Changing a minibinder against a replication protein

The binder covered a mostly helical patch of its target, a replication protein, where aromatic side chains lay among lysines and an arginine, next to a short loop. The binder had 75 residues and met this surface with its second and third helices.

Target sequence: MTKDEAKLAYGLVSLYCALYKQTYNKQPVVNKYREKWAMQDVIDSVGYDRAKELLEYYFKASRTGHPISWFFYNFEKLDLTLSQTQEDKTRRELIRAKTKLMVEERNDEH

Starting binder: SRAARIRRNVQNVLRAARRFHAGEATKDDVIDKVFDLGDLLSRDKFDRFGNKADKVIDDPANFSDLQRFAARNLQ

This is the structural model for those sequences.
């Protein structure tokens, strides 16, 4: 793990702590330097940007406690669920846009 | 030497933390110096040192604990 990689992993653990504080109004008990190793595994699996997105998504889901260990063991499940949600949103947006164009075409007829 | 590099990098962390509490450096400056030790220490020693450095960032009363840890464990 390079210095830059370690700082990015540490940064995502810091994001976890911030999200936890926002949700529970208290700091989690974590050693950010120790937890960065498991966070690096997540980053290696899905990339930094996606790891960040999954972590943010984790806290949007209704869960008790939001333990960091659950995130580390289950980020792939989160990735699948988020991907399905994003695909569904894109499909709905395309249908909405297509419907709008069809309505506009009908209104332009004589 | 490796021991000299460890001593130098520990002093860089302590200096950055003092500057941070004086309003002359940022938290990121301190963390940057902590990560210069990443290649010089075992995983366990680095993780424990870093955690104590984060506590110094939170409260300067923790300087002595960080200094004692370094003297006892990083020589």
């Amino acid at each position: 793990m390079t210095k830059d990689e370690a700082k990015l992993a540490y940064g995502l653990v810091s994001l976890y702590c911030a999200l936890y504080k926002q949700t529970y109004n208290k700091q989690p008990v974590v050693n950010k330097y120790r937890e960065k190793w498991a966070m690096q595994d997540v980053i290696d699996s899905v990339g930094y940007d996606r790891a960040k997105e999954l972590l943010e998504y984790y806290f949007k889901a209704s869960r008790t406690g939001h333990p960091i260990s659950w995130f580390f063991y289950n980020f792939e499940k989160l990735d699948l669920t988020l991907s399905q949600t994003q695909e569904d949103k894109t499909r709905r947006e395309l249908i909405r846009a297509k419907t709008k164009l069809m309505v506009e075409e009908r209104n332009d007829e004589h | 030497s490796r021991a000299a590099r460890i001593r130098r990098n520990v002093q860089n962390v302590l200096r950055a933390a003092r500057r941070f509490h004086a309003g002359e450096a940022t938290k990121d400056d301190v963390i940057d110096k902590v990560f210069d030790l990443g290649d010089l220490l075992s995983r366990d020693k680095f993780d424990r040192f870093g955690n104590k450095a984060d506590k110094v960032i939170d409260d300067p009363a923790n300087f002595s604990d960080l200094q004692r840890f370094a003297a006892r464990n990083l020589q």

Every structure here, and every gain, loss or tie, was computed rather than measured. Each variant was built on the best design so far, called the incumbent.

In the starting model, binder helix 2 laid Phe35 against target Lys3, Ala6, Lys7, Tyr10, Tyr33 and Lys36, while its Asp32 and Asp36 paired with target lysines. On helix 3, binder Asp47 reached target Asn31, Tyr33, Arg34, Lys36 and Trp37, and binder Asp54 hydrogen bonded to both tyrosines.

1. With p.Asn51Asp, predicted affinity for the target rose. This helix 3 residue rested against target Asn31 both before and after, so the contacts alone did not explain the gain. Aspartate is nearly the same shape as asparagine, and its negative charge may have suited the basic surroundings. The variant became the incumbent.

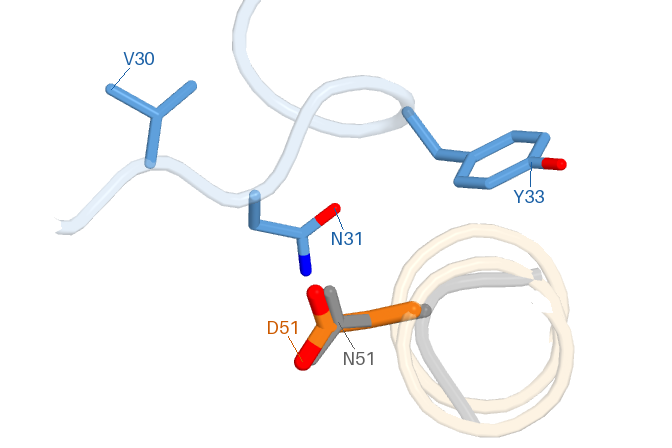
The p.Asn51Asp site, with the old side chain in gray, the new one in orange, and target Val30, Asn31 and Tyr33 in blue. In every panel, a dashed line is a polar contact in that particular model; the description keeps to bonds found in a majority of the models.

2. Predicted binding, given p.Arg8Glu/p.Asp47Glu/p.Gly50Ala, dropped sharply. No reliable pose emerged. In the incumbent, binder Arg8 had no lasting target contact, Asp47 formed a salt bridge with target Lys36, and Gly50 grazed target Tyr33. An added methyl group so near that ring might have crowded it, but the three changes could not be separated, and none was kept.

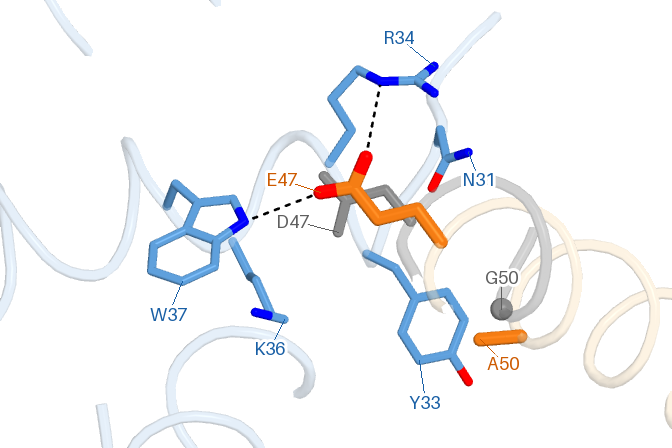
The changes p.Asp47Glu/p.Gly50Ala beside target Asn31, Tyr33, Arg34, Lys36 and Trp37.

3. Once p.Ile31Val/p.Asp47Glu/p.Ser64Asp was introduced, the modelled interaction strengthened. Binder Val31 leaned on target Tyr10 as isoleucine had, and position 64 on helix 4 stayed out of the interface. Glu47 kept the contacts with target Asn31, Tyr33 and Arg34, and had a hydrogen bond to Trp37 in place of the Lys36 salt bridge. Binder Asp54 lost its hydrogen bond to target Tyr33. No single change could be credited, but glutamate was evidently acceptable at 47, which shifted suspicion in variant 2 toward the other two changes. All three changes here were carried forward.

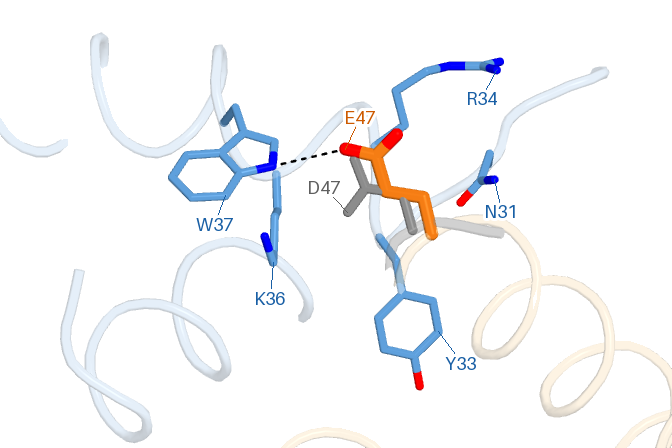
The change p.Asp47Glu among target Asn31, Tyr33, Arg34, Lys36 and Trp37.

4. When p.Asp51Leu was applied, predicted binding went down. Leucine still lay against target Asn31, but it brought a larger, nonpolar side chain where a carboxylate had been. Aspartate had now outdone two neutral residues, consistent with a benefit from negative charge here. Asp51 stayed.

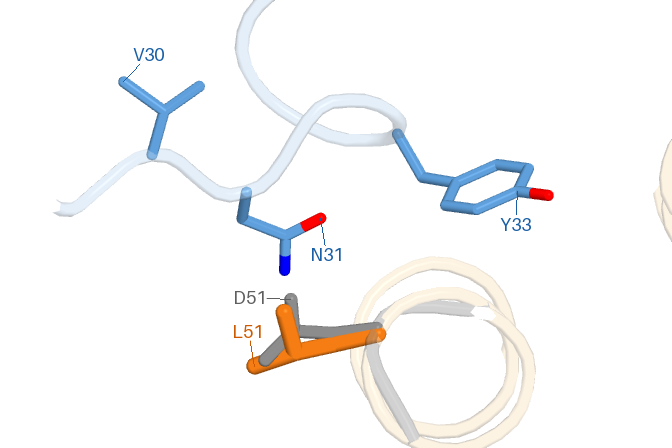
The change p.Asp51Leu near target Val30, Asn31 and Tyr33.

5. With p.Phe35Val/p.Asp36Ala/p.Asp51Gly, computed affinity fell steeply. The binder could not be placed with confidence, so only the old contacts offered clues. Valine probably could not fill the space of the Phe35 ring, alanine could not continue the salt bridge from Asp36 to target Lys3, and glycine left no side chain to meet target Asn31. Any of these could have contributed, and the incumbent stood.

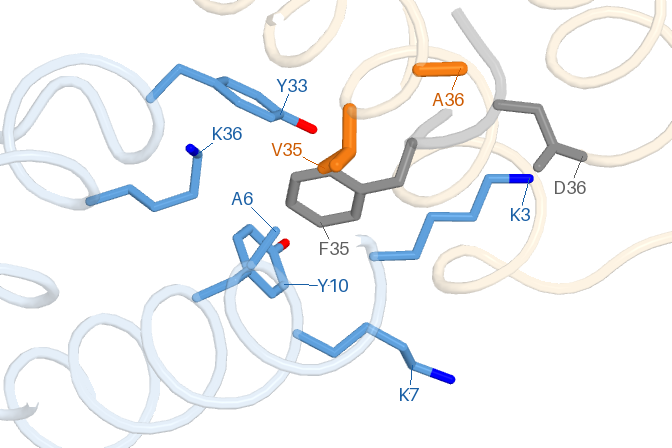
The changes p.Phe35Val/p.Asp36Ala with target Lys3, Ala6, Lys7, Tyr10, Tyr33 and Lys36.

6. Predicted binding, given p.Val10Thr, stayed about level. The change swapped a methyl for a hydroxyl on binder helix 1, and neither residue made a steady contact with the target. Valine was retained.

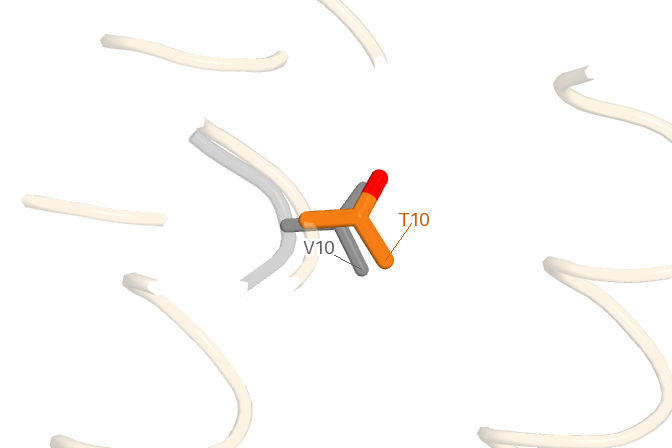
The change p.Val10Thr, with no target residue close enough to draw.

7. Once p.Leu14Tyr was introduced, the modelled interaction persisted essentially unaltered. This was another helix 1 position, and even the larger aromatic side chain found no lasting partner on the target. The change was not adopted.

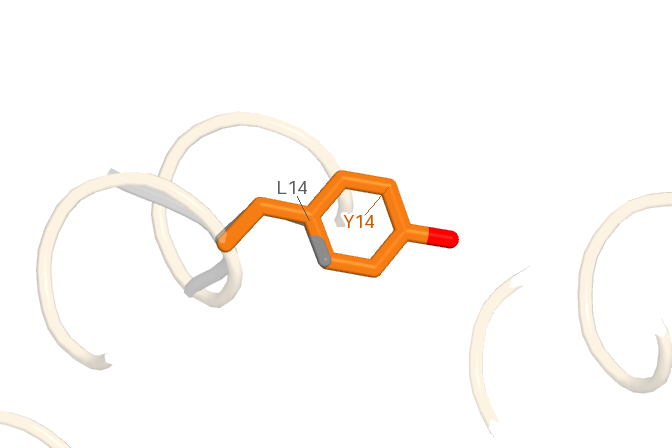
The change p.Leu14Tyr, with no target residue in drawing range.

8. When p.Asp32Ile/p.Phe35Tyr/p.Asp54Leu was applied, predicted binding went far down. There was no trustworthy pose to inspect. The variant removed the carboxylate that paired with target Lys3 and Lys7 and the one that hydrogen bonded to target Tyr10, and it added a hydroxyl to the closely surrounded ring at 35. Lost polar partners and crowding were both plausible causes. The incumbent remained.

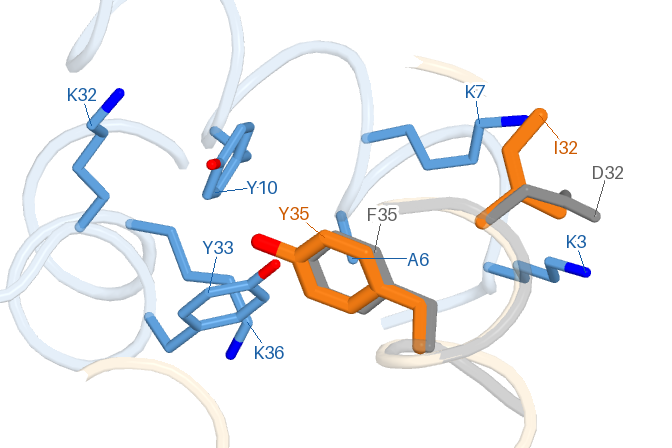
The changes p.Asp32Ile/p.Phe35Tyr laid onto the earlier design's pose, with target residues including Lys3, Lys7, Tyr10 and Tyr33.

9. With p.Val31Ile/p.Asp51Glu/p.Asp54Leu, expected affinity fell heavily. Again the binder's placement was uncertain. Ile31 restored the starting residue, and Glu51 kept its charge on a longer arm. Leu54 was the biggest chemical departure, since it could not make the side-chain hydrogen bond to target Tyr10. That made it a suspect, though an unproven one, and the variant was dropped.

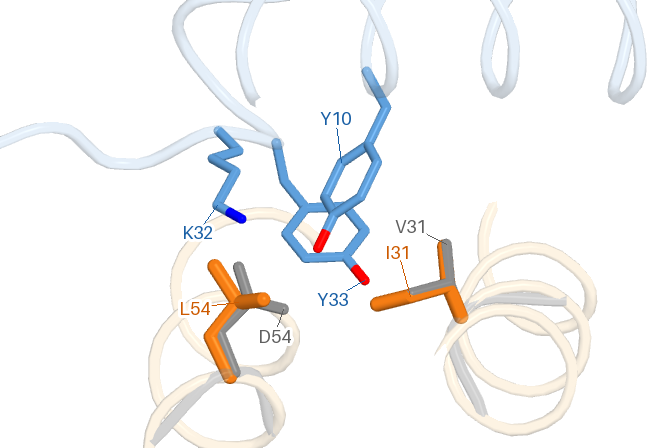
The changes p.Val31Ile/p.Asp54Leu laid onto the earlier design's pose, beside target Tyr10, Lys32 and Tyr33.

10. Predicted binding, given p.Val31Ile alone, stayed roughly level. Either branched side chain sat against target Tyr10, and binder Asp54 regained its hydrogen bond to target Tyr33 without evident benefit. This suggested that the loss in variant 9 involved position 51 or 54, and that the gain in variant 3 owed little to valine. The incumbent kept Val31.

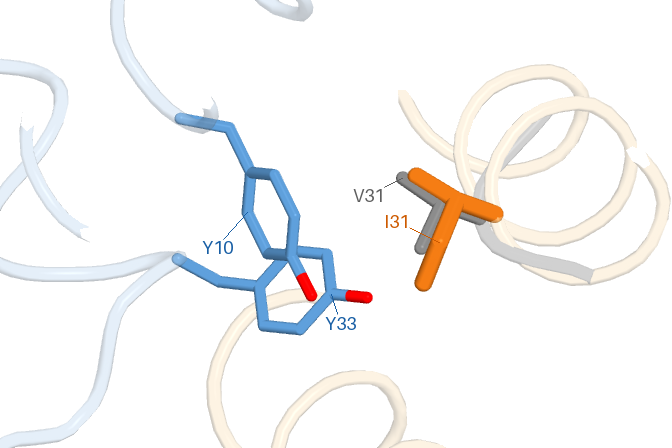
The change p.Val31Ile next to target Tyr10 and Tyr33.

11. Once p.Gly38Glu was introduced, the computed interaction strengthened. Glycine at this helix 2 position had made no steady target contact, whereas glutamate formed a salt bridge with target Lys36, the lysine that binder position 47 had released in variant 3. The new charge pair was the likely reason, perhaps helped by glutamate's greater preference for helices. This became the incumbent.

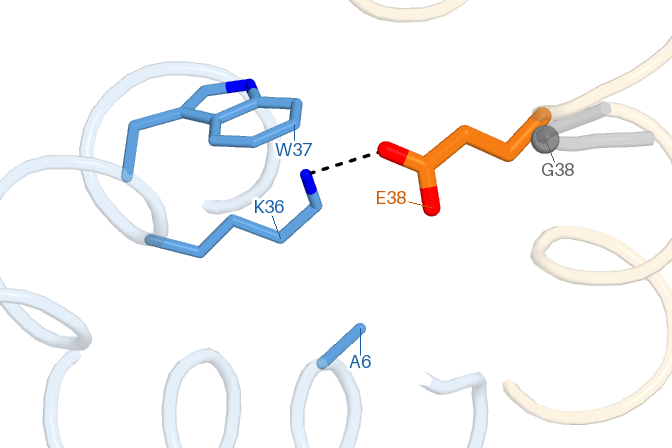
The change p.Gly38Glu with target Ala6, Lys36 and Trp37.

12. When p.Asp32Trp was applied, predicted binding went down. Aspartate had made salt bridges with target Lys3 and Lys7, plus a backbone hydrogen bond to Lys3. Tryptophan only lay against those lysines. Binder Asp28 picked up a salt bridge to target Lys7, but apparently neither that nor the large ring made up for the lost polar contacts. Asp32 stayed.

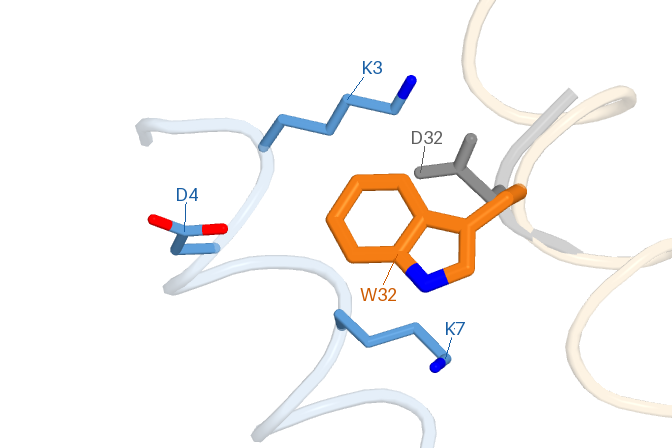
The change p.Asp32Trp beside target Lys3, Asp4 and Lys7.

13. With p.Asp32Trp/p.Gly50Tyr/p.Asp54Thr, predicted affinity fell sharply, and no dependable pose was found. Tryptophan alone had been less damaging, so the helix 3 changes probably added to the loss. Tyrosine at 50 may have collided with target Tyr33, and threonine at 54 may have failed to reach target Tyr10. Nothing was carried forward.

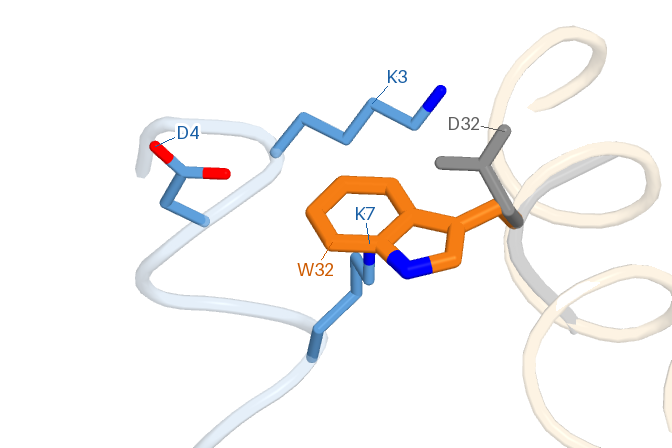
The change p.Asp32Trp laid onto the earlier design's pose, near target Lys3, Asp4 and Lys7.

14. Modelled binding, given p.Phe46Glu, dropped. The phenylalanine on helix 3 had packed against target Tyr33, and glutamate gave that up for a salt bridge with target Lys36. Meanwhile binder Glu38 lost its own bridge to that lysine, Glu47 lost its hydrogen bond to target Trp37, and Asp32 traded its backbone hydrogen bond for packing against target Lys3 and Lys7. The new acid seemed to compete for an already paired lysine at the cost of an aromatic contact. Phe46 was retained.

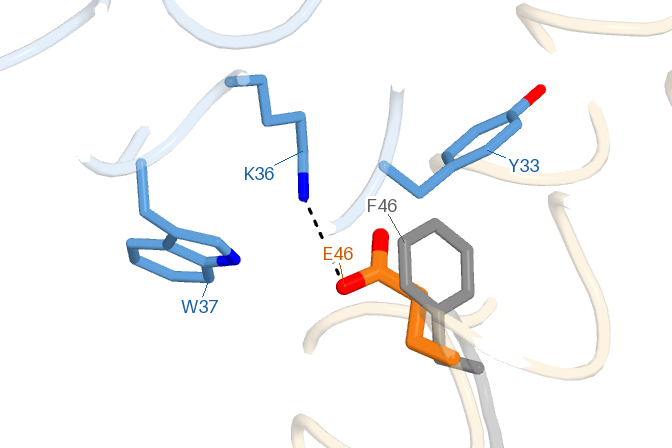
The change p.Phe46Glu with target Tyr33, Lys36 and Trp37.

15. Once p.Asp32Glu/p.Phe35Ala/p.Asp51Leu was introduced, the predicted interaction weakened greatly, leaving no credible pose. Leu51 had already been unfavorable alone, Ala35 removed the ring at the middle of the interface, and Glu32 lengthened the side chain serving target Lys3 and Lys7. Losing the ring was a likely contributor, though its share was unknown. The incumbent held.

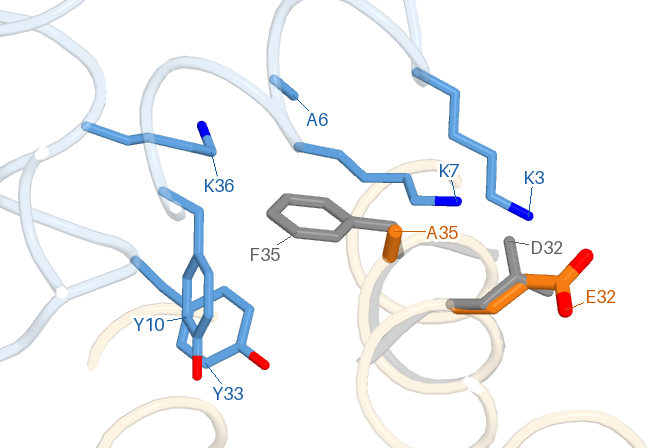
The changes p.Asp32Glu/p.Phe35Ala laid onto the earlier design's pose, with target Lys3, Ala6, Lys7, Tyr10, Tyr33 and Lys36.

16. When p.Glu38Tyr/p.Gly50Ile/p.Asp54Glu was applied, computed binding went down a long way, despite new contacts. Tyr38 hydrogen bonded to the backbone of target Met1 and touched Thr2, Lys3, Ala6 and Tyr33. Ile50 met target Tyr10 and Tyr33, while Glu54 kept the bond to Tyr10 but left Tyr33 and formed a salt bridge with target Lys32. Against that, position 38 no longer paired with target Lys36, binder Asp32 lost its bonds to target Lys3, and binder Val34 came off target Tyr33. The bulkier residues seemed to have displaced contacts worth more than those they made, and the variant was set aside.

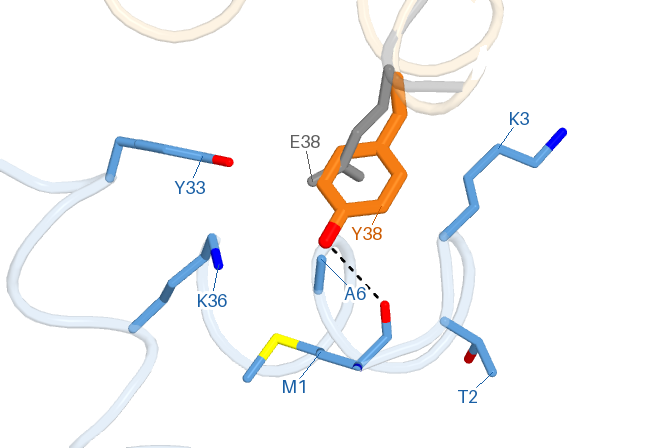
The change p.Glu38Tyr, with the old binder laid onto the new pose, among target Met1, Thr2, Lys3, Ala6, Tyr33 and Lys36.

17. With p.Asn9Ser/p.Asp32Glu/p.Asp54Leu, expected affinity fell steeply, and the pose was unresolved. Binder Asn9 had been outside the interface, so the likelier causes were the altered reach toward target Lys3 and Lys7 and the removal of target Tyr10's hydrogen-bond partner. Every variant containing Leu54 had fared very poorly, though always alongside other changes. The incumbent was unchanged.

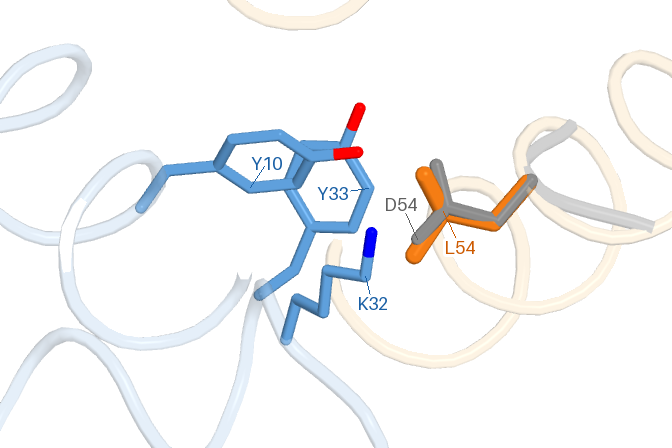
The change p.Asp54Leu laid onto the earlier design's pose, by target Tyr10, Lys32 and Tyr33.

18. Predicted binding, given p.Asp32Pro, dropped. Proline only brushed target Lys7, with none of aspartate's salt bridges or its backbone hydrogen bond, and binder Phe35 lost contact with target Lys3. Proline may also have disturbed helix 2, but the missing carboxylate was an explanation shared with the tryptophan variant. Asp32 was kept.

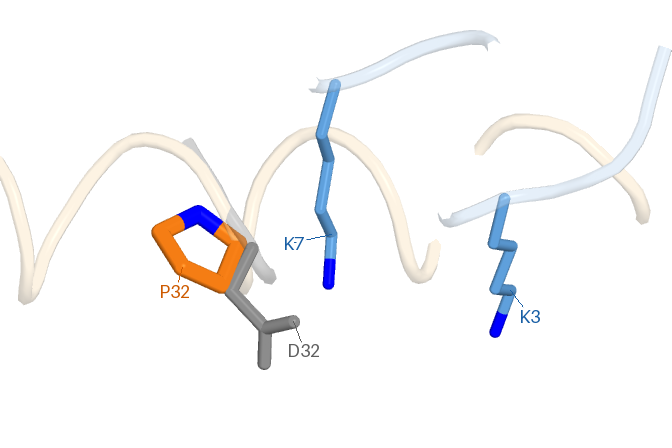
The change p.Asp32Pro beside target Lys3 and Lys7.

The best design overall was variant 11, which carried p.Ile31Val/p.Gly38Glu/p.Asp47Glu/p.Asn51Asp/p.Ser64Asp. Its predicted binding was far better than that of the starting binder, and its interface was modelled with confidence.

Final binder: SRAARIRRNVQNVLRAARRFHAGEATKDDVVDKVFDLEDLLSRDKFERFGDKADKVIDDPANFDDLQRFAARNLQ

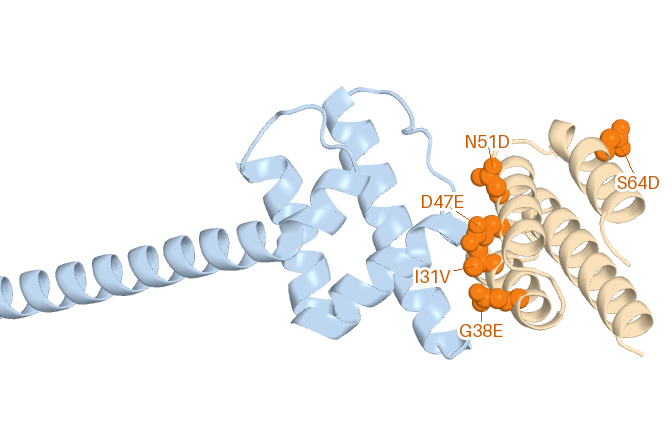
The whole final complex, with the target in pale blue, the binder in pale orange, and side chains that differ from the start as orange spheres.

The predictions favored a binder with a nonpolar center over target Tyr10 and Tyr33. Binder Phe35 made the broadest contact, Val34 and Phe46 covered target Tyr33, and either valine or isoleucine served at position 31 against target Tyr10.

Around that center they favored acidic side chains. Binder Asp32 paired with target Lys3 and Lys7, Asp36 with Lys3, and Glu38 with Lys36. In the final model, binder Glu47 bridged to target Arg34 and hydrogen bonded to Trp37, Asp51 sat against target Asn31, and Asp54 hydrogen bonded to target Tyr10. Single changes directly supported Asp32, Glu38, Phe46 and Asp51, whereas the case for Phe35, Gly50 and Asp54 rested on their placement and on combined changes.

The predictions argued against replacing the acids at 32 or 51 with nonpolar residues, and against trading Phe46 for a second acid at target Lys36. They also disfavored every combination that altered Phe35 or Asp54 or enlarged Gly50, while the single changes on helix 1, away from the target, offered no gain.